Student: How does a binder grip a site where greasy side chains lie among charged residues and loop backbone that needs hydrogen-bond partners? The target is the parathyroid hormone/parathyroid hormone-related peptide receptor, and the design is a 78-residue minibinder.

Target sequence: GDDVMTKEEQIFLLHRAQAQCEKRLKEVLQRPAGRPCLPEWDHILCWPLGAPGEVVAVPCPDYIYDFNHKGHAYRRCDRNGSWELVPGHNRTWANYSECVKFL

Starting binder: MTPEELRKLIDEKVEDERLRRALQRLADGVEVFRKLKAKGDSDAAYVDMRVRILVLMIYLTEPGDYDKIADAFMELLQ

This is the structural model for those sequences.
Amino acid sequence: GDDVMTKEEQIFLLHRAQAQCEKRLKEVLQRPAGRPCLPEWDHILCWPLGAPGEVVAVPCPDYIYDFNHKGHAYRRCDRNGSWELVPGHNRTWANYSECVKFL
Amino acid sequence: MTPEELRKLIDEKVEDERLRRALQRLADGVEVFRKLKAKGDSDAAYVDMRVRILVLMIYLTEPGDYDKIADAFMELLQ
């Protein structure tokens, strides 16, 4: 049929994604590694481990039914293993413009 | 902060007309959330999630000084 994801399902899936992200971070912290950008929950989606100097792409989250699920969100991992900040500000930049129409 | 003060802050700080309109629509969502919460309507949680996520997408994507605006949204969604 025409089952639409319910409001309750969207909330549940968001919280589950957050919990899975926290588990992924714990797993990465137990590995020998160089200087990666660590997995991080930004209140919207989970950013995976990023290699220094790389652009990381993640599909737009599917737990919001009206987002562009064919798009991606992007972050940049700098060479020191830090997620790139918004220029002039002390906050991590992420490009979500593909996920929503008003951007 | 009040919802009216949030709307004034958006008008004062956001130069891009498209973003200003989007943020004003999200401020409408804050008022919907607060009415639903006052009535004990469970839809309040959904409106909270949507407004929060969309404000954060703007905050993380767009260059500009949105710290006070984002903080105000988050405070009013409690």
């Amino acid at each position: 049929g025409d089952d639409v994801m319910t409001k309750e399902e969207q909330i549940f899936l968001l919280h589950r994604a957050q919990a899975q992200c926290e588990k992924r971070l714990k797993e990465v912290l137990q590995r020998p590694a160089g200087r990666p950008c660590l997995p991080e929950w930004d209140h919207i989606l989970c950013w995976p481990l990023g290699a220094p100097g790389e652009v990381v792409a993640v599909p737009c989250p599917d737990y919001i039914y009206d987002f562009n699920h064919k798009g991606h969100a992007y972050r940049r991992c700098d060479r020191n293993g830090s997620w790139e900040l918004v220029p002039g500000h002390n906050r991590t930049w992420a490009n979500y413009s593909e996920c929503v129409k008003f951007l | 902060m009040t919802p009216e003060e949030l709307r004034k802050l958006i008008d004062e700080k956001v130069e891009d007309e498209r973003l200003r309109r989007a943020l004003q629509r999200l401020a409408d969502g804050v008022e919907v959330f607060r009415k639903l919460k006052a009535k004990g309507d469970s839809d309040a949680a959904y409106v909270d999630m949507r407004v929060r996520i969309l404000v954060l997408m703007i905050y993380l994507t767009e260059p500009g000084d949105y710290d006070k605006i984002a903080d105000a949204f988050m405070e009013l969604l409690q």

Tutor: It has to cover the nonpolar surface without stranding polar groups away from water. The starting design does this mainly with helix 3. All structures and binding effects here are computed predictions, not laboratory measurements.

Student: Is Leu60→Tyr/Asp71→Glu/Met74→Phe likely to make the binder stickier?

Tutor: Yes, it is predicted to be stickier, and all three swaps enter the running best. In helix 3, Leu60 touches target Asp42. Tyrosine keeps the backbone hydrogen bond to target Ala94, adds a bond to the Asp42 backbone, and lies against target Ile44, Ala94 and Tyr96. A ring with a polar tip plausibly suits this mixed surface. Positions 71 and 74 in helix 4 make no lasting target contact, though their swaps may contribute.

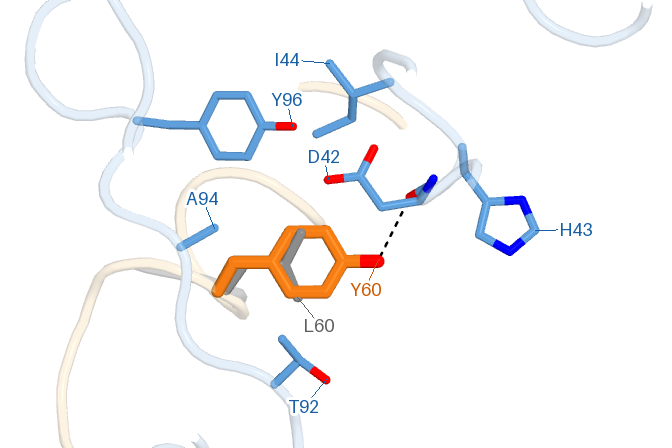
Leu60→Tyr is shown near target Asp42, Ile44, Ala94 and Tyr96, with the old side chain gray, the new one orange and target residues blue. Throughout, dashed lines are the polar contacts of just the one model drawn; the text goes by what most predictions agree on, which may be fewer bonds.

Student: Is the Asp43→Ala/Thr61→Asn variant an upgrade or a downgrade?

Tutor: A large predicted downgrade. Alanine gives up the salt bridge from binder Asp43 to target Lys7. At the other end of helix 3, Thr61 hydrogen-bonds to the backbone of target Ala94 and Tyr96, whereas asparagine holds only Tyr96. Both ends probably loosen.

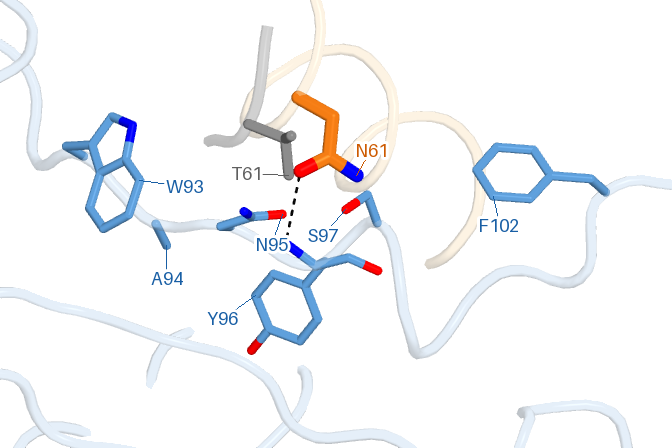
Thr61→Asn is shown beside target Trp93, Ala94 and Tyr96.

Student: How would you categorise Tyr60→Leu/Glu62→Gln: affinity-enhancing, reducing or neutral?

Tutor: Affinity-reducing, as modelled. Leucine loses the ring's packing on target Ile44, Ala94 and Tyr96 and its bond to Asp42. Binder loop residue 62 bonds to target Arg91 through its backbone either way, which points to the missing tyrosine as the likelier cause.

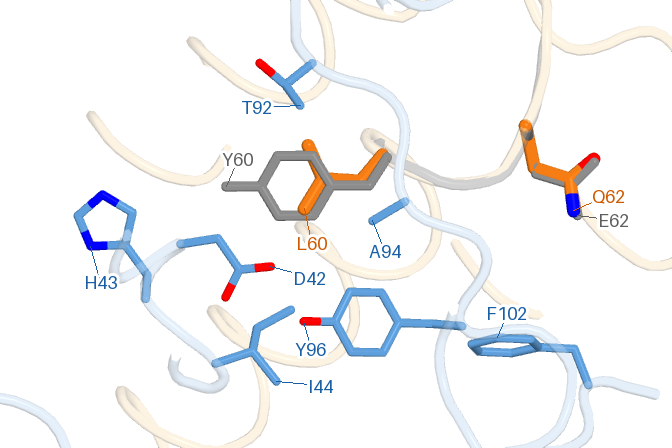
Tyr60→Leu/Glu62→Gln appears with target Asp42, Ile44, Ala94 and Tyr96.

Student: Would you estimate that Ile53→Tyr/Asp65→Glu improves, impairs or maintains binding?

Tutor: It is expected to impair binding severely. Ile53, midway along helix 3, nestles among target Leu14, Ile44, Ile64 and Phe67. Tyrosine instead meets target Asp66 and Phe67, and the binder sits differently, suggesting that the ring is too large for that hydrophobic patch. Binder loop residue 65 also loses a faint contact with target His89.

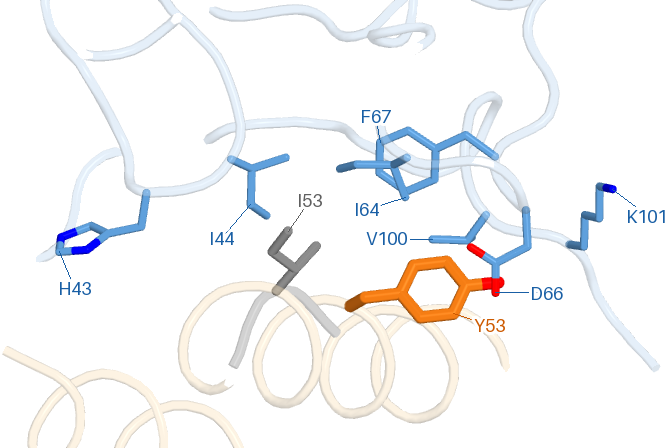
Ile53→Tyr is drawn among target Ile44, Ile64, Asp66 and Phe67.

Student: Does Tyr46→Arg/Arg50→His/Leu54→Phe make a better or a worse binder?

Tutor: A far worse one, by prediction. Along helix 3, residue 46 keeps target Lys7 but loses Gln10, residue 50 trades its salt bridge with target Asp66 for a hydrogen bond, and residue 54 shifts from target Phe67 to Val100. Losing a charge pair while placing arginine beside a lysine may be costly, but the effects cannot be separated.

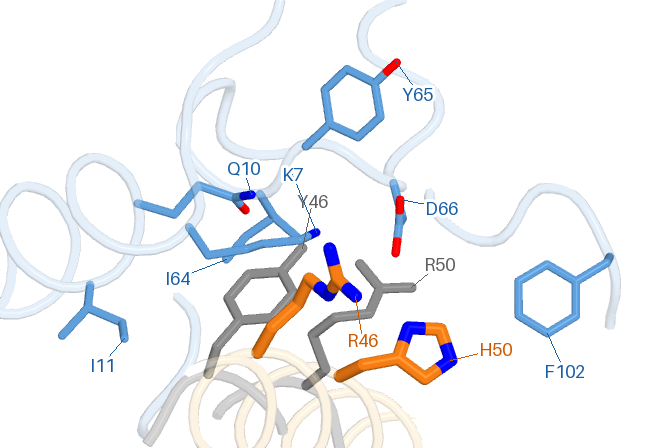
Tyr46→Arg/Arg50→His is shown with target Lys7, Gln10 and Asp66.

Student: Does Leu56→Phe/Ile58→Leu/Glu62→Thr strengthen or weaken the complex?

Tutor: It weakens the modelled complex. Each position keeps its target partners: His43 and Ile44 for 56, Phe102 and Leu103 for 58, and Arg91 for 62. Those contacts do not explain the drop, though binder Met49 loses target Ile64 and binder Ile53 loses target Phe67, so helix 3 may sit less snugly.

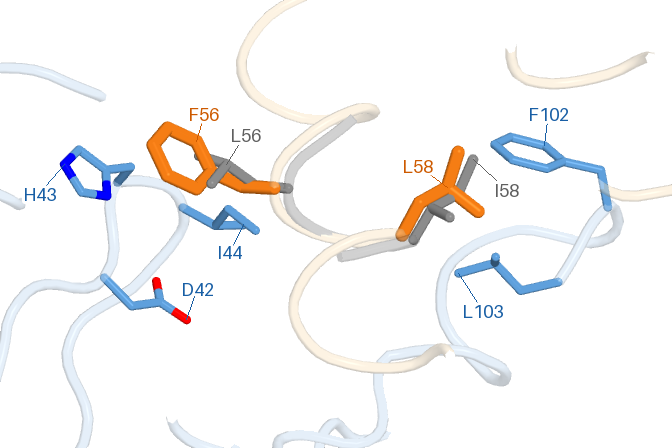
Leu56→Phe/Ile58→Leu appears beside target His43, Ile44, Phe102 and Leu103.

Student: Is Arg18→Met/Met49→Ser/Ile53→Gly likely to make the binder stickier?

Tutor: No, it is predicted to be much less sticky, with no reliable bound arrangement. In the running best, Arg18 in helix 2 bonds to the backbone of target Leu103, while Met49 and Ile53 cover a patch including target Ile11, Leu14, Ile64 and Phe67. Serine and glycine offer little to bury there, and glycine may also destabilise the helix.

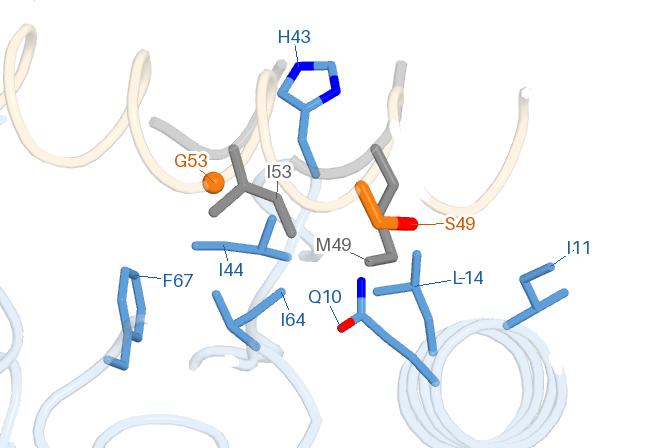
Met49→Ser/Ile53→Gly is drawn with target Ile11, Leu14, Ile64 and Phe67.

Student: Is Tyr46→Glu/Met57→Gln an upgrade or a downgrade?

Tutor: A steep computed downgrade, and the binder's placement becomes uncertain. Tyr46 normally rests against target Lys7 and Gln10, and Met57 against target Ile44, Phe67, Tyr96 and Val100. Burying a polar amide among those side chains is plausibly expensive, as is removing the ring at 46.

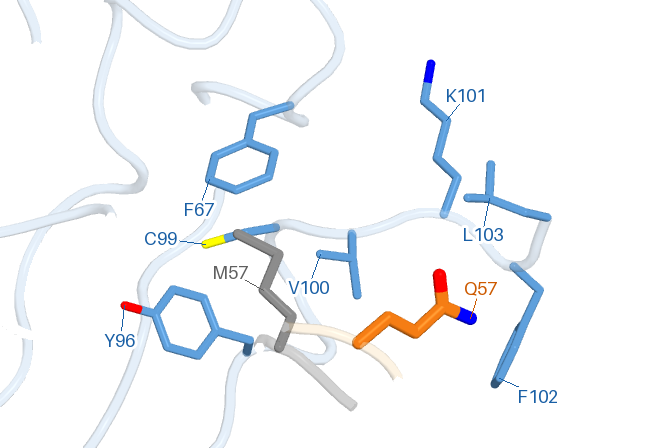
Met57→Gln is shown near target Phe67, Tyr96 and Val100.

Student: How would you categorise the effect of Arg18→Gln/Leu56→Ala on affinity?

Tutor: Strongly affinity-reducing, in the prediction. Glutamine loses the hold that Arg18 has on target Leu103. Alanine still touches target His43 and Ile44, but offers less nonpolar surface than leucine. Binder Arg52 and Phe74 now meet target His43, apparently without making up the difference.

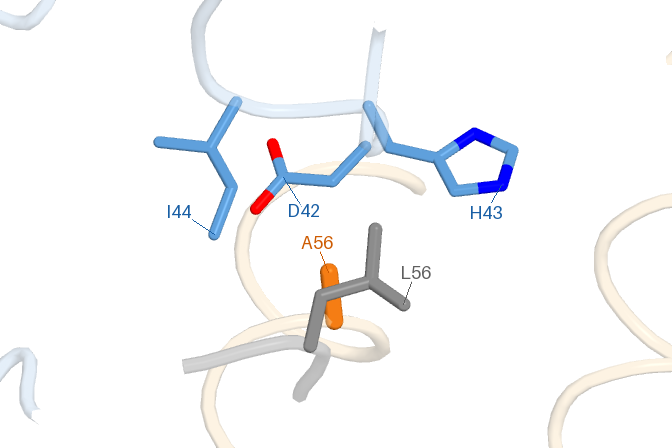
Leu56→Ala appears next to target Asp42, His43 and Ile44.

Student: Does Asp48→Arg/Ile53→Val improve, impair or maintain binding?

Tutor: It is expected to roughly maintain binding, so neither swap is kept. Binder residue 48 has no stable target partner in either form. Valine loses target Leu14 but retains Ile44, Ile64 and Phe67, suggesting that a slightly smaller branched hydrophobe still fits.

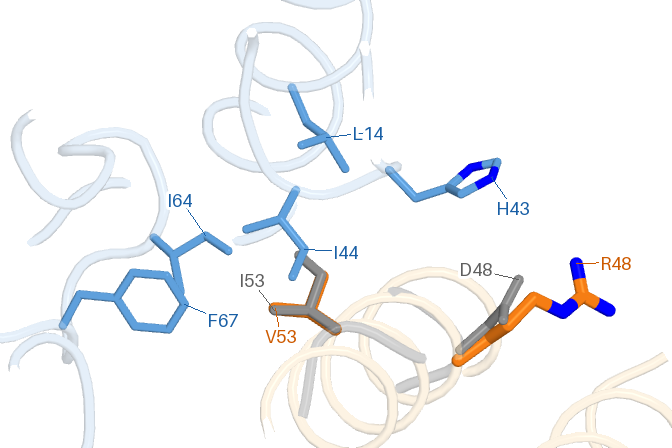
Asp48→Arg/Ile53→Val is shown with target Leu14, Ile44, Ile64 and Phe67.

Student: Does Tyr46→Trp/Met49→Arg/Tyr66→Glu give a better or a worse binder?

Tutor: A much worse predicted binder. Tryptophan keeps target Lys7 and Gln10 and adds Ile11. Arginine at 49 bonds to target His15 but abandons Gln10, Ile11 and Ile64, so a charge may be ill suited to this largely greasy spot. Binder loop residue 66 also stops grazing target Arg91.

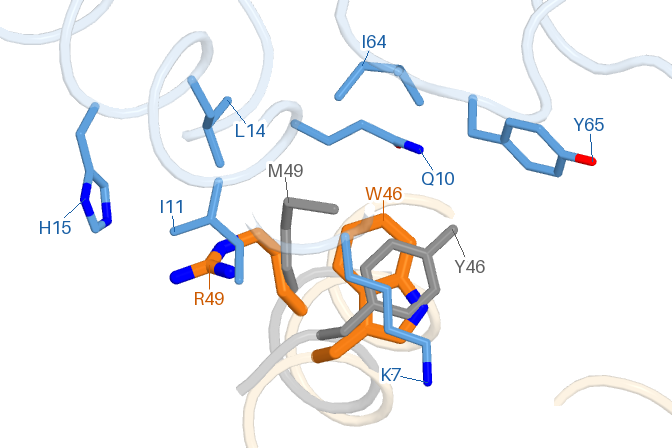
Tyr46→Trp/Met49→Arg is drawn beside target Lys7, Gln10, Ile11, Leu14 and His15.

Student: Does Arg18→Tyr/Ile53→Tyr/Glu62→Met strengthen or weaken the complex?

Tutor: It greatly weakens the predicted complex, leaving no trustworthy arrangement from which to read contacts. The swaps replace the arginine that holds target Leu103 and again put tyrosine where isoleucine fits among target Ile44, Ile64 and Phe67. Crowding is a reasonable guess, although neither tyrosine variant at 53 tests it alone.

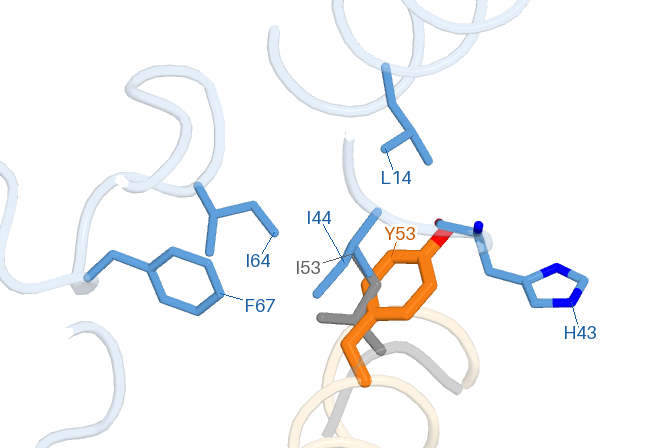
Ile53→Tyr appears among target Leu14, Ile44, Ile64 and Phe67.

Student: Is Lys39→Arg/Met57→Ala likely to make the binder stickier?

Tutor: Yes, it is computed to be stickier, and both swaps join the running best. Residue 39 in helix 2 has no persistent target contact before or after. Alanine at 57 keeps target Phe67 and Tyr96 while giving up Ile44 and Val100. Meanwhile, binder Leu54 reaches target Asp66, and binder Thr61 gains a backbone hydrogen bond with target Trp93. Perhaps a small nonpolar residue lets the helix settle in a way that the longer, polar glutamine would not.

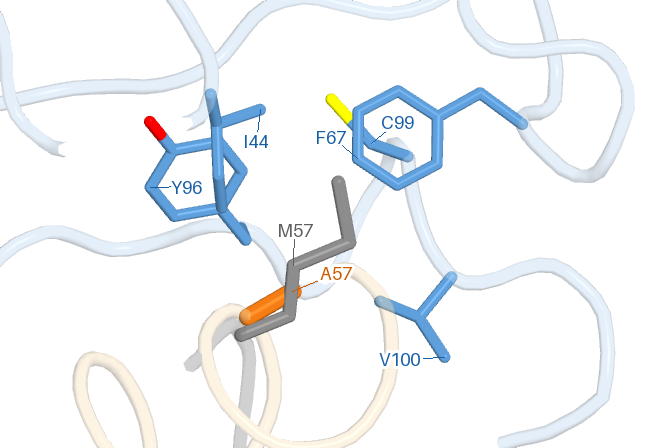
Met57→Ala is shown with target Ile44, Phe67, Tyr96 and Val100.

Student: Is Arg25→Asp/Tyr46→Glu an upgrade or a downgrade?

Tutor: A predicted downgrade. In the running best, Tyr46 lies against target Lys7, Gln10 and Ile11 and hydrogen-bonds to Gln10. Glutamate retains only Lys7, so an opposite charge seems a poor substitute for the ring. Residue 25 in helix 2 also loses its light touch on target Phe102.

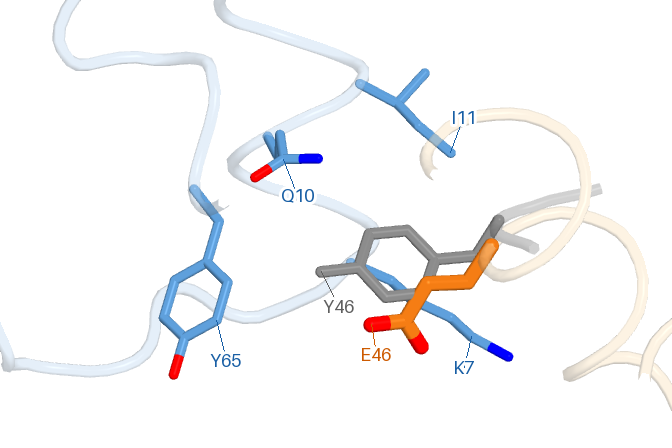
Tyr46→Glu is drawn near target Lys7, Gln10 and Ile11.

Student: Is Tyr46→Glu/Thr61→Leu affinity-enhancing, reducing or neutral?

Tutor: Sharply affinity-reducing, as modelled. Glutamate again touches only target Lys7. Leucine at 61 rests on target Trp93 and Asn95 and keeps the backbone-to-backbone bond with Ala94, but threonine's other bonds to Trp93, Ala94 and Tyr96 vanish. Since the asparagine variant also falls, threonine's short, hydroxyl-bearing side chain seems well matched to this loop.

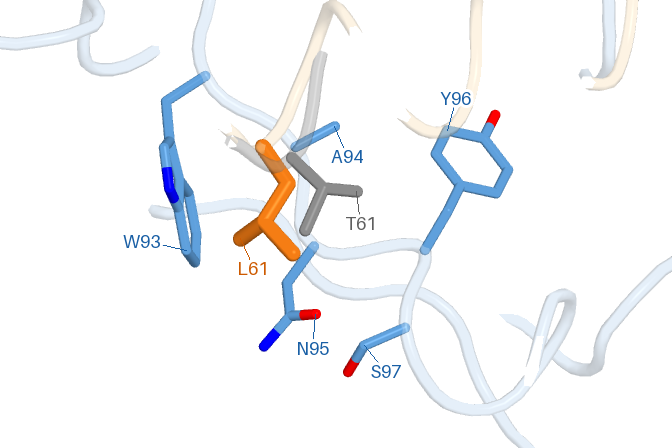
Thr61→Leu appears beside target Trp93, Ala94, Asn95 and Tyr96.

Student: Would you estimate that Tyr59→Met/Ala70→Phe improves, impairs or maintains binding?

Tutor: It is expected to improve binding, and both swaps are kept. Methionine in helix 3 preserves tyrosine's packing and backbone hydrogen bond with target Arg91, which Phe70 in helix 4 now just brushes. Binder Pro63 gains a backbone bond with target His89, but some packing is lost elsewhere, so the contacts do not clearly explain the gain.

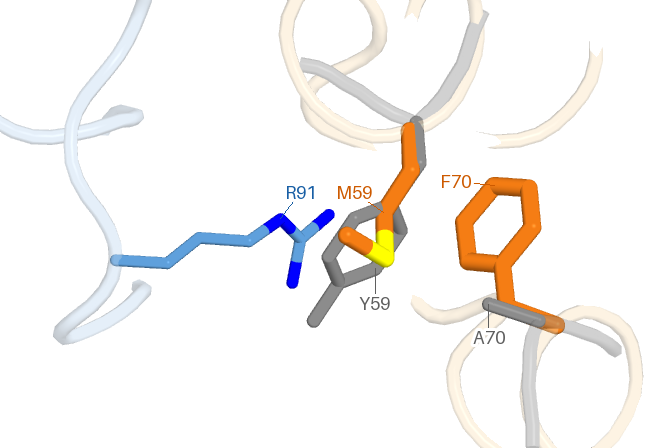
Tyr59→Met/Ala70→Phe is shown with target Arg91.

Student: Which design is best overall?

Tutor: The one carrying Lys39→Arg/Met57→Ala/Tyr59→Met/Leu60→Tyr/Ala70→Phe/Asp71→Glu/Met74→Phe. It is predicted to bind far better than the start, with a confidently modelled interface.

Final binder: MTPEELRKLIDEKVEDERLRRALQRLADGVEVFRKLKARGDSDAAYVDMRVRILVLAIMYTEPGDYDKIFEAFFELLQ

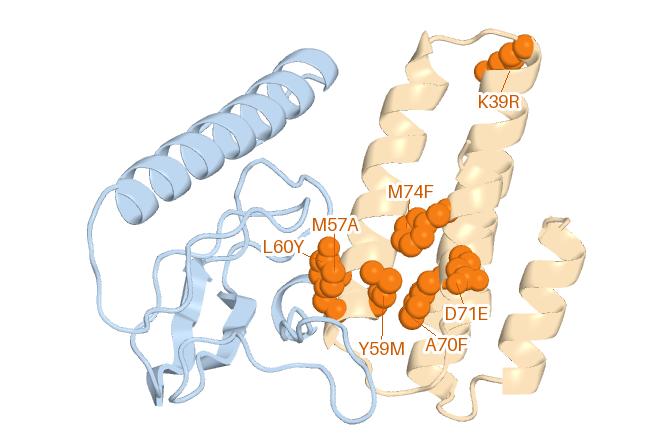
The whole final complex is shown with the target pale blue, the binder pale orange and side chains that differ from the start as orange spheres.

Student: What does this target want from a binder?

Tutor: The swaps come in groups, so single-position preferences are inferences. The predictions favor a helix 3 with a nonpolar middle: methionine at 49, isoleucine or valine at 53, leucines at 54 and 56, and a small alanine at 57 against target Phe67 and Tyr96.

Around that core, they favor precise polar partners. Binder Asp43, Arg50 and Asp67 pair with target Lys7, Asp66 and Arg91 respectively. Tyrosines at 46 and 60 combine packing with hydrogen bonds, and Thr61 engages the target's loop backbone. They disfavor a bulky ring or glycine at 53, polar or charged residues at 49 and 57, glutamate or arginine at 46, and replacements for Thr61 that sacrifice its hydrogen bonds.